Client: The target is cell shape-determining protein MreB.

Target sequence: MIKWLFKRLGGIWGNEVAVDLGTAQTLIYVKGQGIVLREPSVVAVDERTGEPLAVGIEAKEMLGKTPKGIIAKRPMKDGVIADFELVQEMLYIFLKRVLKKSLIIRPKVLVAVPSGITEVEKRAVRDSAENAGAREVLLVAEPIAAAVGIGLPIEKPTGNMIVDIGGGTTEIAVIALSGIVTNTSIRVAGDEMDEAIVNYVKRKYGLIIGEQTAERVKIEIGNVFPQLEERKMEVRGIDLAGRPKTIELSSKEVREALREPVMQIIEAIKKALEATPPELASDIIDRGVYLSGGGALLKGLDALIREETNLPVKVVDNPQECVALGAGRILEDLERYEKVILKPQHRHTFLR

Starting binder: MSEEEFDSAEFVREVLELAREYLKDGPMDPEREEALIDVLWILSDYPEYAALFRKIRRANLGKREKRAAIKRFLLKLDPEGLMRVGEELAQ

A model of the two together, with the target as the first chain:
């Protein structure tokens, strides 16, 4: 037995992390330290060798501008793993970054996953985390993590509705008694909103823009609730003949572009409420809907949901951090939250 | 054992013992298998080993191929390279 290993490590469980592996961002919470990493979920690789050249913000800045011989990609799409090898490389680099001072141990990793995730997709997440260096992988449903991160009393019989709008998925869940009572998961969220803007600008102006430009437009002037004063911004791209072109885009036009994805989210909220047992639906009518995730930052979305559903709506504080914070709090007290951990089908080791 | 300092020579010896045990293909104590994985994780921070460990980790290898790749990696370990790692860990 390696004596120095046991002494230096203080125990095999000394490095424990919770990961929100999102389509747009990855957040890592280290037990005892809080959230220590917030990086875009992007990897740049050498096309010939597969070597990672950049991850996170550096790689995001290359997206859509890839020099010859370099591929920059988002390894997560629509809330699930789109590129198994890139996800595991990205996780490996992030884990090494947050645990570099730790001499020794592959971490225990708790990963937040969409509640609508299939068994095949769960296995892909477990396998990617194990190949990235996790000694043990635990999974938790994103809506449960979000509710804990918000500070909701998930153990009580009171119904709490969480709408988590991420990059690739929107999760709508009613939570009571440490469990998900109803669940609606749709693959419409921030990415589909960005794509809607790309398509609108192409259709109306004959202008081709990248997803990062669309995201910037959405953040700067996006507002899905009618306003007395509309905002405008210049948008640059390439026309259909390949020539540089600049247009002026209004917040009203962005609202028009976003109508379809936003209404799909609202219809999913209505369906989730309809599927909810009456006593828990009564709780939600009184207490309202908690809106979280990066998509919750879209201006006017809370007002539109209130109008369409007649429910109170609260945008949570720090909506992009709720899942990571909740997963971290679950990791800090696994005994309390034992019921929310998704059971693994079997354990793998890297050498087997 | 009341007081122990990190000993680079002991690190090298124990790593080579774990490697020899793995190379024999017999049953290996699960705790010792986990210790070997942790050693590979440690070594992956050092340029001498990083490229080899990446090949083992990144390949869509079946279990048999992964074991063969690990054996090739372990056969290339040398006491001098491991001593340099051990000395850096002692700092």
């Amino acid at each position: 037995m390696i004596k120095w290993l046991f002494k230096r490590l203080g125990g095999i469980w000394g490095n424990e992390v919770a990961v929100d592996l999102g389509t747009a961002q990855t957040l890592i919470y280290v037990k005892g330290q809080g959230i220590v990493l917030r990086e875009p979920s992007v990897v740049a690789v050498d096309e010939r060798t597969g070597e990672p050249l950049a991850v996170g913000i550096e790689a995001k800045e290359m997206l859509g501008k890839t020099p010859k011989g370099i591929i920059a990609k988002r390894p997560m799409k629509d809330g699930v793993i789109a590129d198994f090898e890139l996800v595991q490389e990205m996780l490996y680099i992030f884990l090494k970054r947050v645990l570099k001072k730790s001499l020794i141990i592959r971490p225990k990793v708790l990963v937040a996953v969409p509640s609508g995730i299939t068994e095949v997709e769960k296995r892909a997440v477990r396998d990617s985390a194990e190949n990235a260096g996790a000694r043990e992988v635990l999974l938790v449903a994103e809506p449960i993590a979000a509710a804990v991160g918000i500070g909701l009393p998930i153990e009580k019989p009171t119904g709490n509705m969480i709408v988590d709008i991420g990059g690739g998925t929107t999760e709508i869940a009613v939570i009571a008694l440490s469990g998900i009572v109803t669940n609606t998961s749709i693959r419409v969220a921030g990415d589909e909103m960005d794509e809607a803007i790309v398509n609108y600008v192409k259709r109306k102006y004959g202008l081709i823009i990248g997803e990062q430009t669309a995201e910037r437009v959405k953040i700067e002037i996006g507002n899905v609730f009618p306003q007395l004063e509309e905002r405008k911004m210049e948008v640059r791209g390439i026309d259909l003949a390949g020539r540089p072109k600049t247009i002026e885009l209004s917040s009203k036009e962005v609202r028009e572009a976003l109508r379809e994805p936003v209404m799909q989210i609202i219809e999913a909220i209505k369906k989730a409420l309809e599927a909810t047992p009456p006593e828990l639906a009564s709780d939600i009518i009184d207490r309202g809907v908690y809106l979280s995730g990066g998509g919750a930052l879209l201006k006017g979305l809370d007002a539109l949901i209130r109008e369409e559903t007649n429910l109170p709506v609260k945008v949570v504080d720090n909506p992009q951090e709720c899942v990571a914070l909740g997963a971290g709090r679950i990791l800090e007290d696994l005994e309390r939250y034992e019921k929310v951990i998704l059971k693994p089908q079997h354990r793998h080791t890297f050498l087997r | 054992m009341s007081e122990e300092e990190f000993d680079s020579a002991e690190f090298v010896r124990e790593v080579l013992e774990l490697a020899r045990e793995y190379l024999k293909d017999g049953p290996m104590d699960p705790e010792r298998e986990e210790a070997l994985i942790d050693v590979l994780w440690i070594l992956s921070d050092y340029p001498e080993y990083a490229a080899l460990f990446r090949k083992i980790r990144r390949a869509n290898l079946g279990k048999r191929e992964k074991r063969a790749a690990i054996k090739r990696f372990l056969l290339k370990l040398d006491p001098e390279g491991l001593m340099r790692v051990g000395e850096e860990l002692a700092q």

All structures and binding outcomes here are computed predictions, untested by experiment.

The first candidate is D38G, in the binder's helix 2, where the aspartate forms a salt bridge with target R106. What happens?

Consultant: Predicted affinity decreases, and the binder has no reliably modelled placement. Glycine removes the side chain and tends to loosen helices; either effect could be responsible.

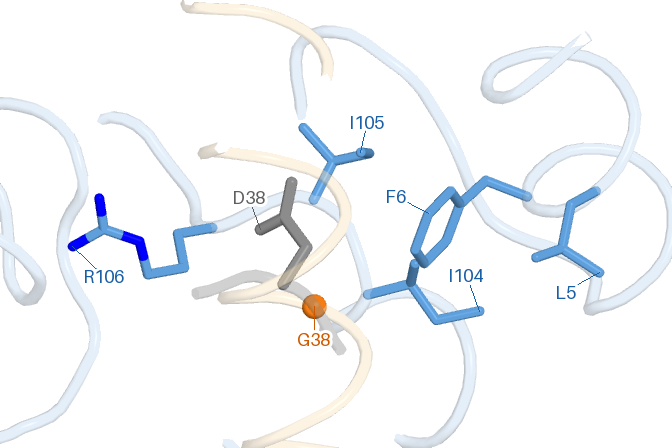
D38G is shown near target I104, I105 and R106, with the old side chain gray, the new residue orange and the target's residues blue. The close-ups each come from a single predicted structure, whose polar contacts are dashed; the text goes by what most predictions agree on, which may be fewer bonds.

Client: In helix 3, R54 lies against target E51 and P52 and pairs with E89. How does R54N fare?

Consultant: Computed binding is about the same. Asparagine only grazes target Y92, while binder E34 gains a salt bridge with target R347. The arginine's contacts seem dispensable or readily offset.

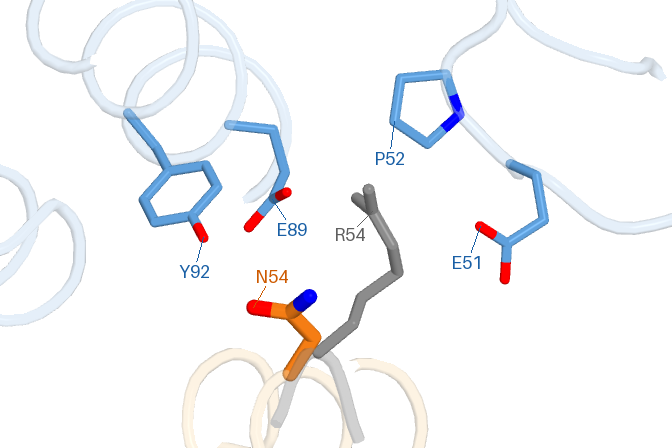
R54N is shown with target E51, P52, E89 and Y92.

Client: And R57W? This helix 3 arginine has a salt bridge to target E89, a backbone hydrogen bond to Q88, and contacts with Y92, N131 and F350.

Consultant: Predicted affinity holds roughly steady. Tryptophan keeps the packing against target N131 and F350, so its bulk may compensate for the lost charge pair.

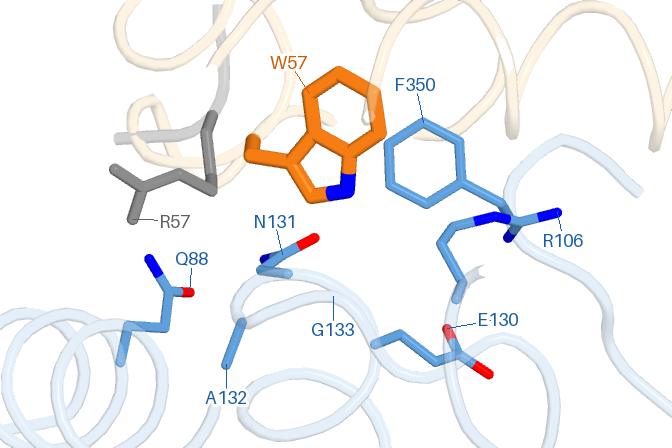
R57W is shown with target Q88, N131 and F350.

Client: Binder N60, in a loop, just brushes target E85. What does N60E do?

Consultant: It is predicted to leave binding essentially unchanged. Two negative charges now sit close together, which a flexible loop may accommodate.

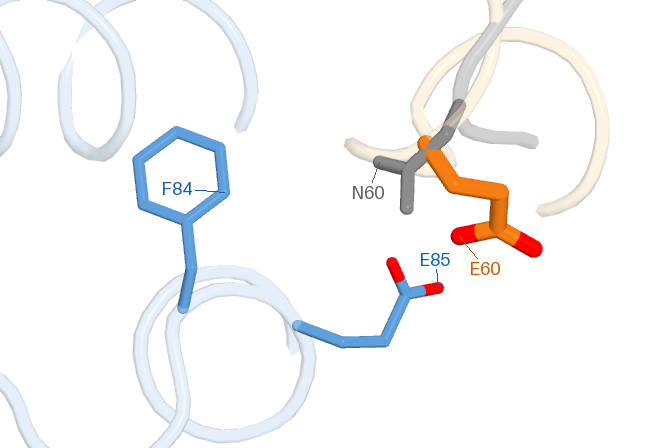
N60E is shown with target F84 and E85.

Client: What about F53D, replacing a helix 3 ring that rests on target F350?

Consultant: Computed binding hardly moves. Aspartate only skims target Y92, and binder I37, I56 and R57 also lose contact with target F350. The contacts don't explain why this is tolerated. The starting binder remains the current lead.

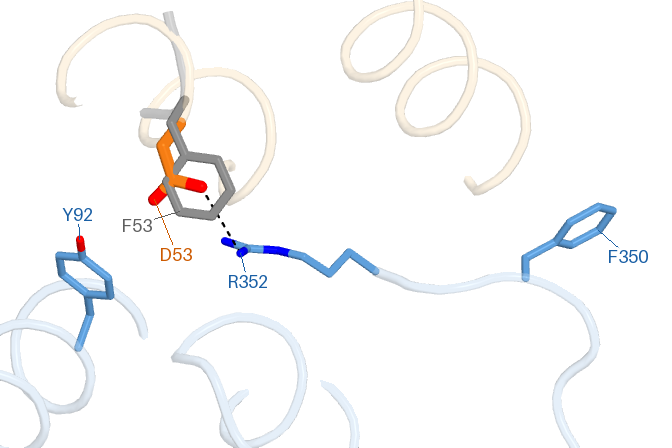
F53D is shown with target Y92, F350 and R352.

Client: In helix 2, I42 makes marginal contact with target K96. How does I42T compare?

Consultant: It is predicted to boost binding, and this candidate becomes the current lead. Threonine nestles against target I104 and hydrogen-bonds to its backbone. Offering both a hydroxyl and a methyl group probably suits this hydrophobic loop and its accessible backbone.

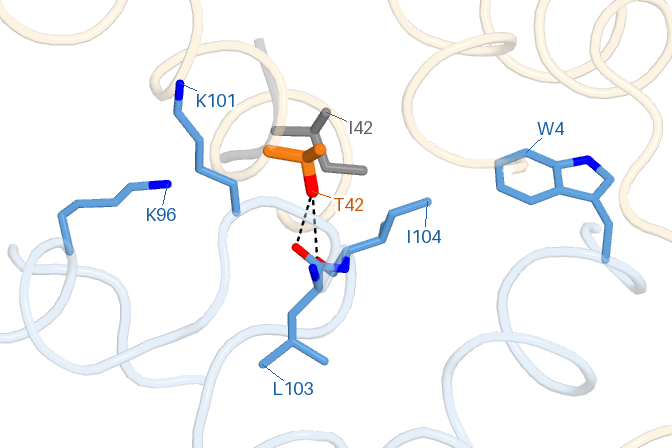
I42T is shown with target K96, L103 and I104.

Client: On that background, what comes of I56K? The helix 3 isoleucine sits against target F350.

Consultant: Predicted affinity decreases sharply, and no dependable bound arrangement emerges. A charged group is probably a poor substitute for hydrophobic packing here.

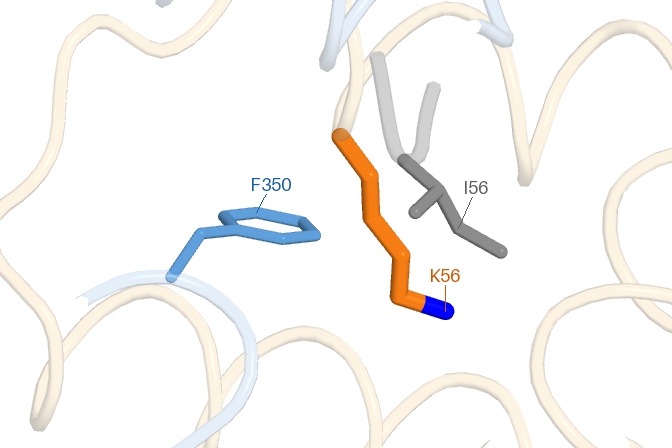
I56K is shown with target F350.

Client: In the current lead, D38 touches target I104 and I105, hydrogen-bonds to the R106 backbone, and forms salt bridges with R106 and R135. What about D38N?

Consultant: Computed binding goes up, making D38N/I42T the current lead. Asparagine gives up both salt bridges but retains the packing and backbone bond, while binder E14 and V39 gain contacts with target W4. Taken with D38G, this suggests that shape and hydrogen bonding matter more here than charge.

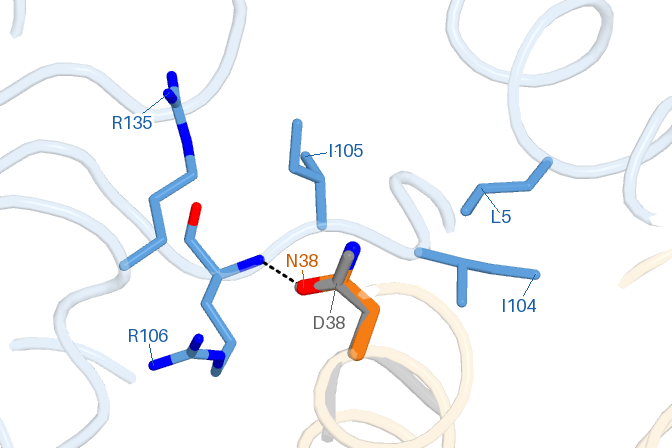
D38N is shown with target I104, I105, R106 and R135.

Client: Binder R57 still engages target Q88, E89, Y92 and N131. How does R57V do?

Consultant: It is predicted to impair binding severely, leaving the binder's placement uncertain. Since tryptophan is tolerated in the starting binder, lost charge alone is an unlikely cause. Valine may be too short, and its branching is less favorable in a helix.

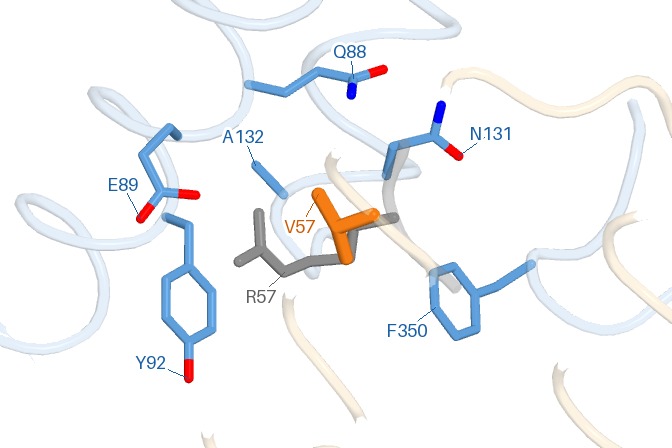
R57V is shown with target Q88, E89, Y92 and N131.

Client: What does I56E do at the binder isoleucine that leans on target F350?

Consultant: Computed binding goes down steeply. Glutamate finds no lasting partner, the binder shifts, and its E14 and V39 lose target W4. With both charges faring badly, this position likely needs a nonpolar side chain.

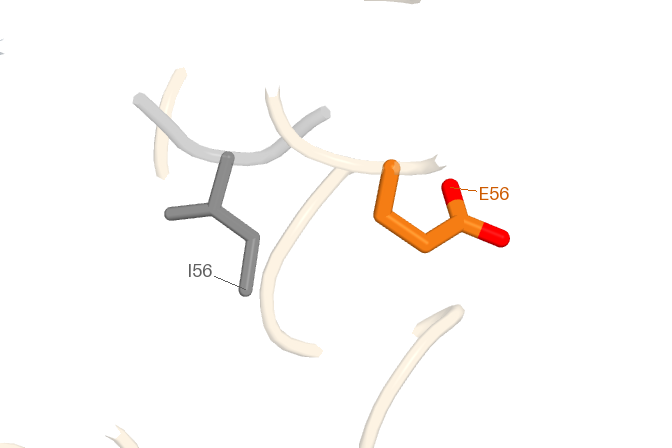
I56E is shown with the old binder overlaid on the new pose and no target residue near enough to draw.

Client: In helix 2, D45 contacts target K96 and K101, forming a salt bridge with the former. What follows from D45P?

Consultant: The mutation is predicted to diminish binding greatly. Proline scarcely reaches target K96, and binder N38 loses target I105. Besides removing the charge pair, proline may distort the helix; this candidate cannot separate the two effects.

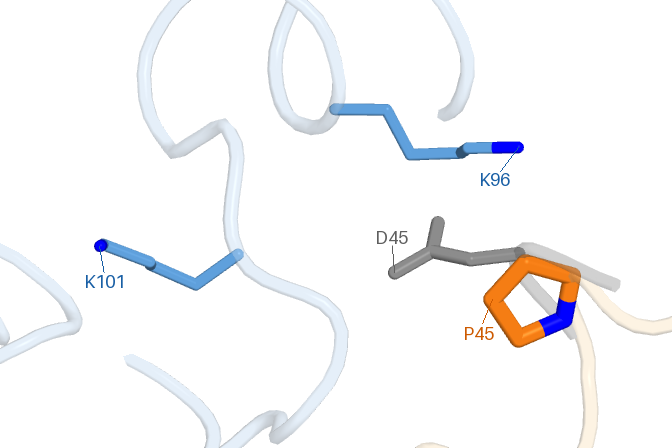
D45P is shown with target K96 and K101.

Client: How about I37A, in helix 2? The isoleucine fits against target R106, F350 and L351.

Consultant: Predicted affinity increases, so I37A joins the current lead. Alanine still touches target R106 and L351, and new hydrogen bonds link binder E33 to target T349 and binder K66 to the target's F350 backbone. The smaller side chain may let the target's tail settle more favorably.

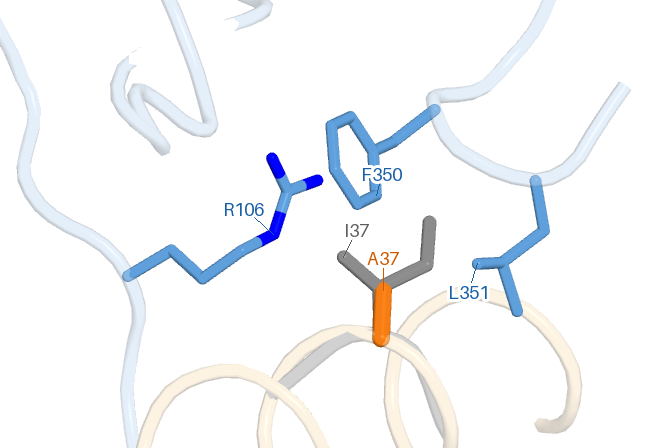
I37A is shown with target R106, F350 and L351.

Client: On the same helix, S44 hydrogen-bonds to target Y92 and K96. What is the effect of S44W?

Consultant: There is a large decrease in predicted affinity. Tryptophan trades those bonds for packing against target Y92 and F350, the binder moves, and its F53 loses both of those residues. The site probably lacks room for so large a ring.

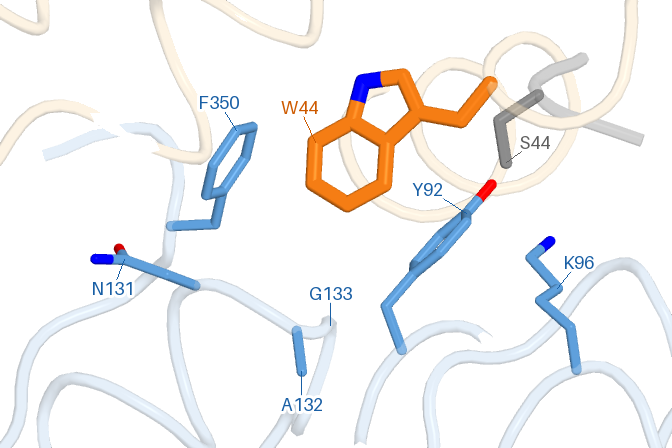
S44W is shown with target Y92, K96 and F350.

Client: And A37F, where the binder's alanine meets target R106 and L351?

Consultant: It is predicted to impair binding substantially. Phenylalanine adds contact with target F350, but the binder repositions, and its F6 and F11 come off target W4. Alanine outdoes both isoleucine and phenylalanine, which suggests that space here is tight.

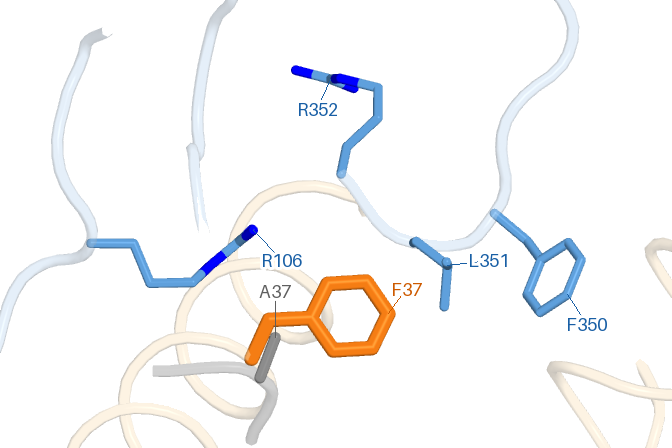
A37F is shown with target R106, F350, L351 and R352.

Client: In helix 5, E88 has only a glancing contact with target K101. What happens with E88W?

Consultant: Computed binding goes down. Tryptophan makes no consistent contact with the target. An exposed hydrophobic ring may be unfavorable, but the contacts give no clear explanation.

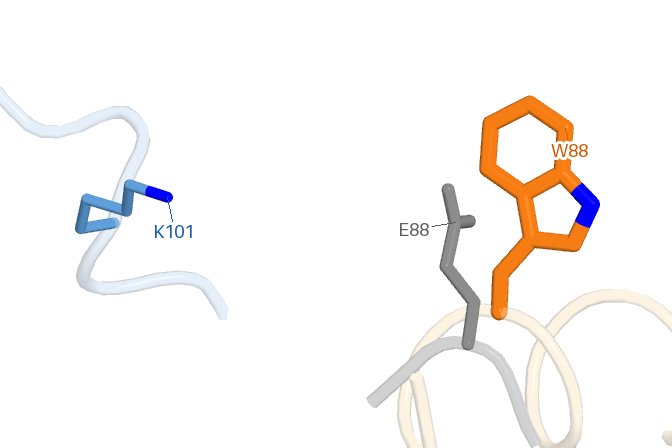
E88W is shown with target K101.

Client: In helix 1, F11 presses against target W4. How does F11Y turn out?

Consultant: It is predicted to diminish binding. Tyrosine still meets W4, but binder R57 and L89 lose target A132 and I104, respectively. The added hydroxyl may sit poorly in a nonpolar patch.

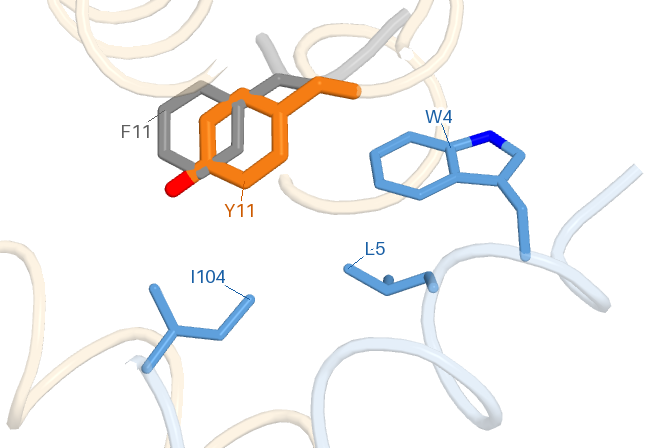
F11Y is shown with target W4, L5 and I104.

Client: Which candidate is best overall?

Consultant: I37A/D38N/I42T, with all its mutations in helix 2. It is predicted to improve binding greatly over the start, and its interface is modelled with confidence.

Its sequence: MSEEEFDSAEFVREVLELAREYLKDGPMDPEREEALANVLWTLSDYPEYAALFRKIRRANLGKREKRAAIKRFLLKLDPEGLMRVGEELAQ

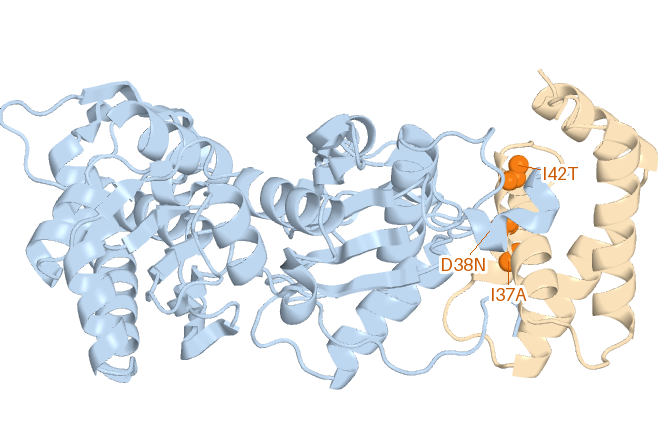
The final complex has the target in pale blue, the binder in pale orange and the I37A/D38N/I42T side chains as orange spheres.

Client: What does this target want from a binder?

Consultant: The predictions favor a closely fitting helix 2 with modest side chains: alanine at 37 against target R106 and L351, neutral hydrogen-bonding residues at 38 and 42 along the target's I104 to R106 loop, and a small polar residue at 44 for target Y92 and K96. The best candidate also keeps D45 paired with target K96, and W41 lying across target Y92, K96 and R106, though no candidate tests that tryptophan.

In helix 3, they favor a nonpolar residue at 56 against target F350 and a long or large one at 57 reaching target N131, while binder positions 53, 54 and nearby 60 appear more forgiving. In helix 1, phenylalanine at 11 is preferred to tyrosine beside target W4.

The predictions argue against bulk at binder positions 37 and 44, charge at 56, valine at 57, glycine at 38, proline at 45 and tryptophan at 88.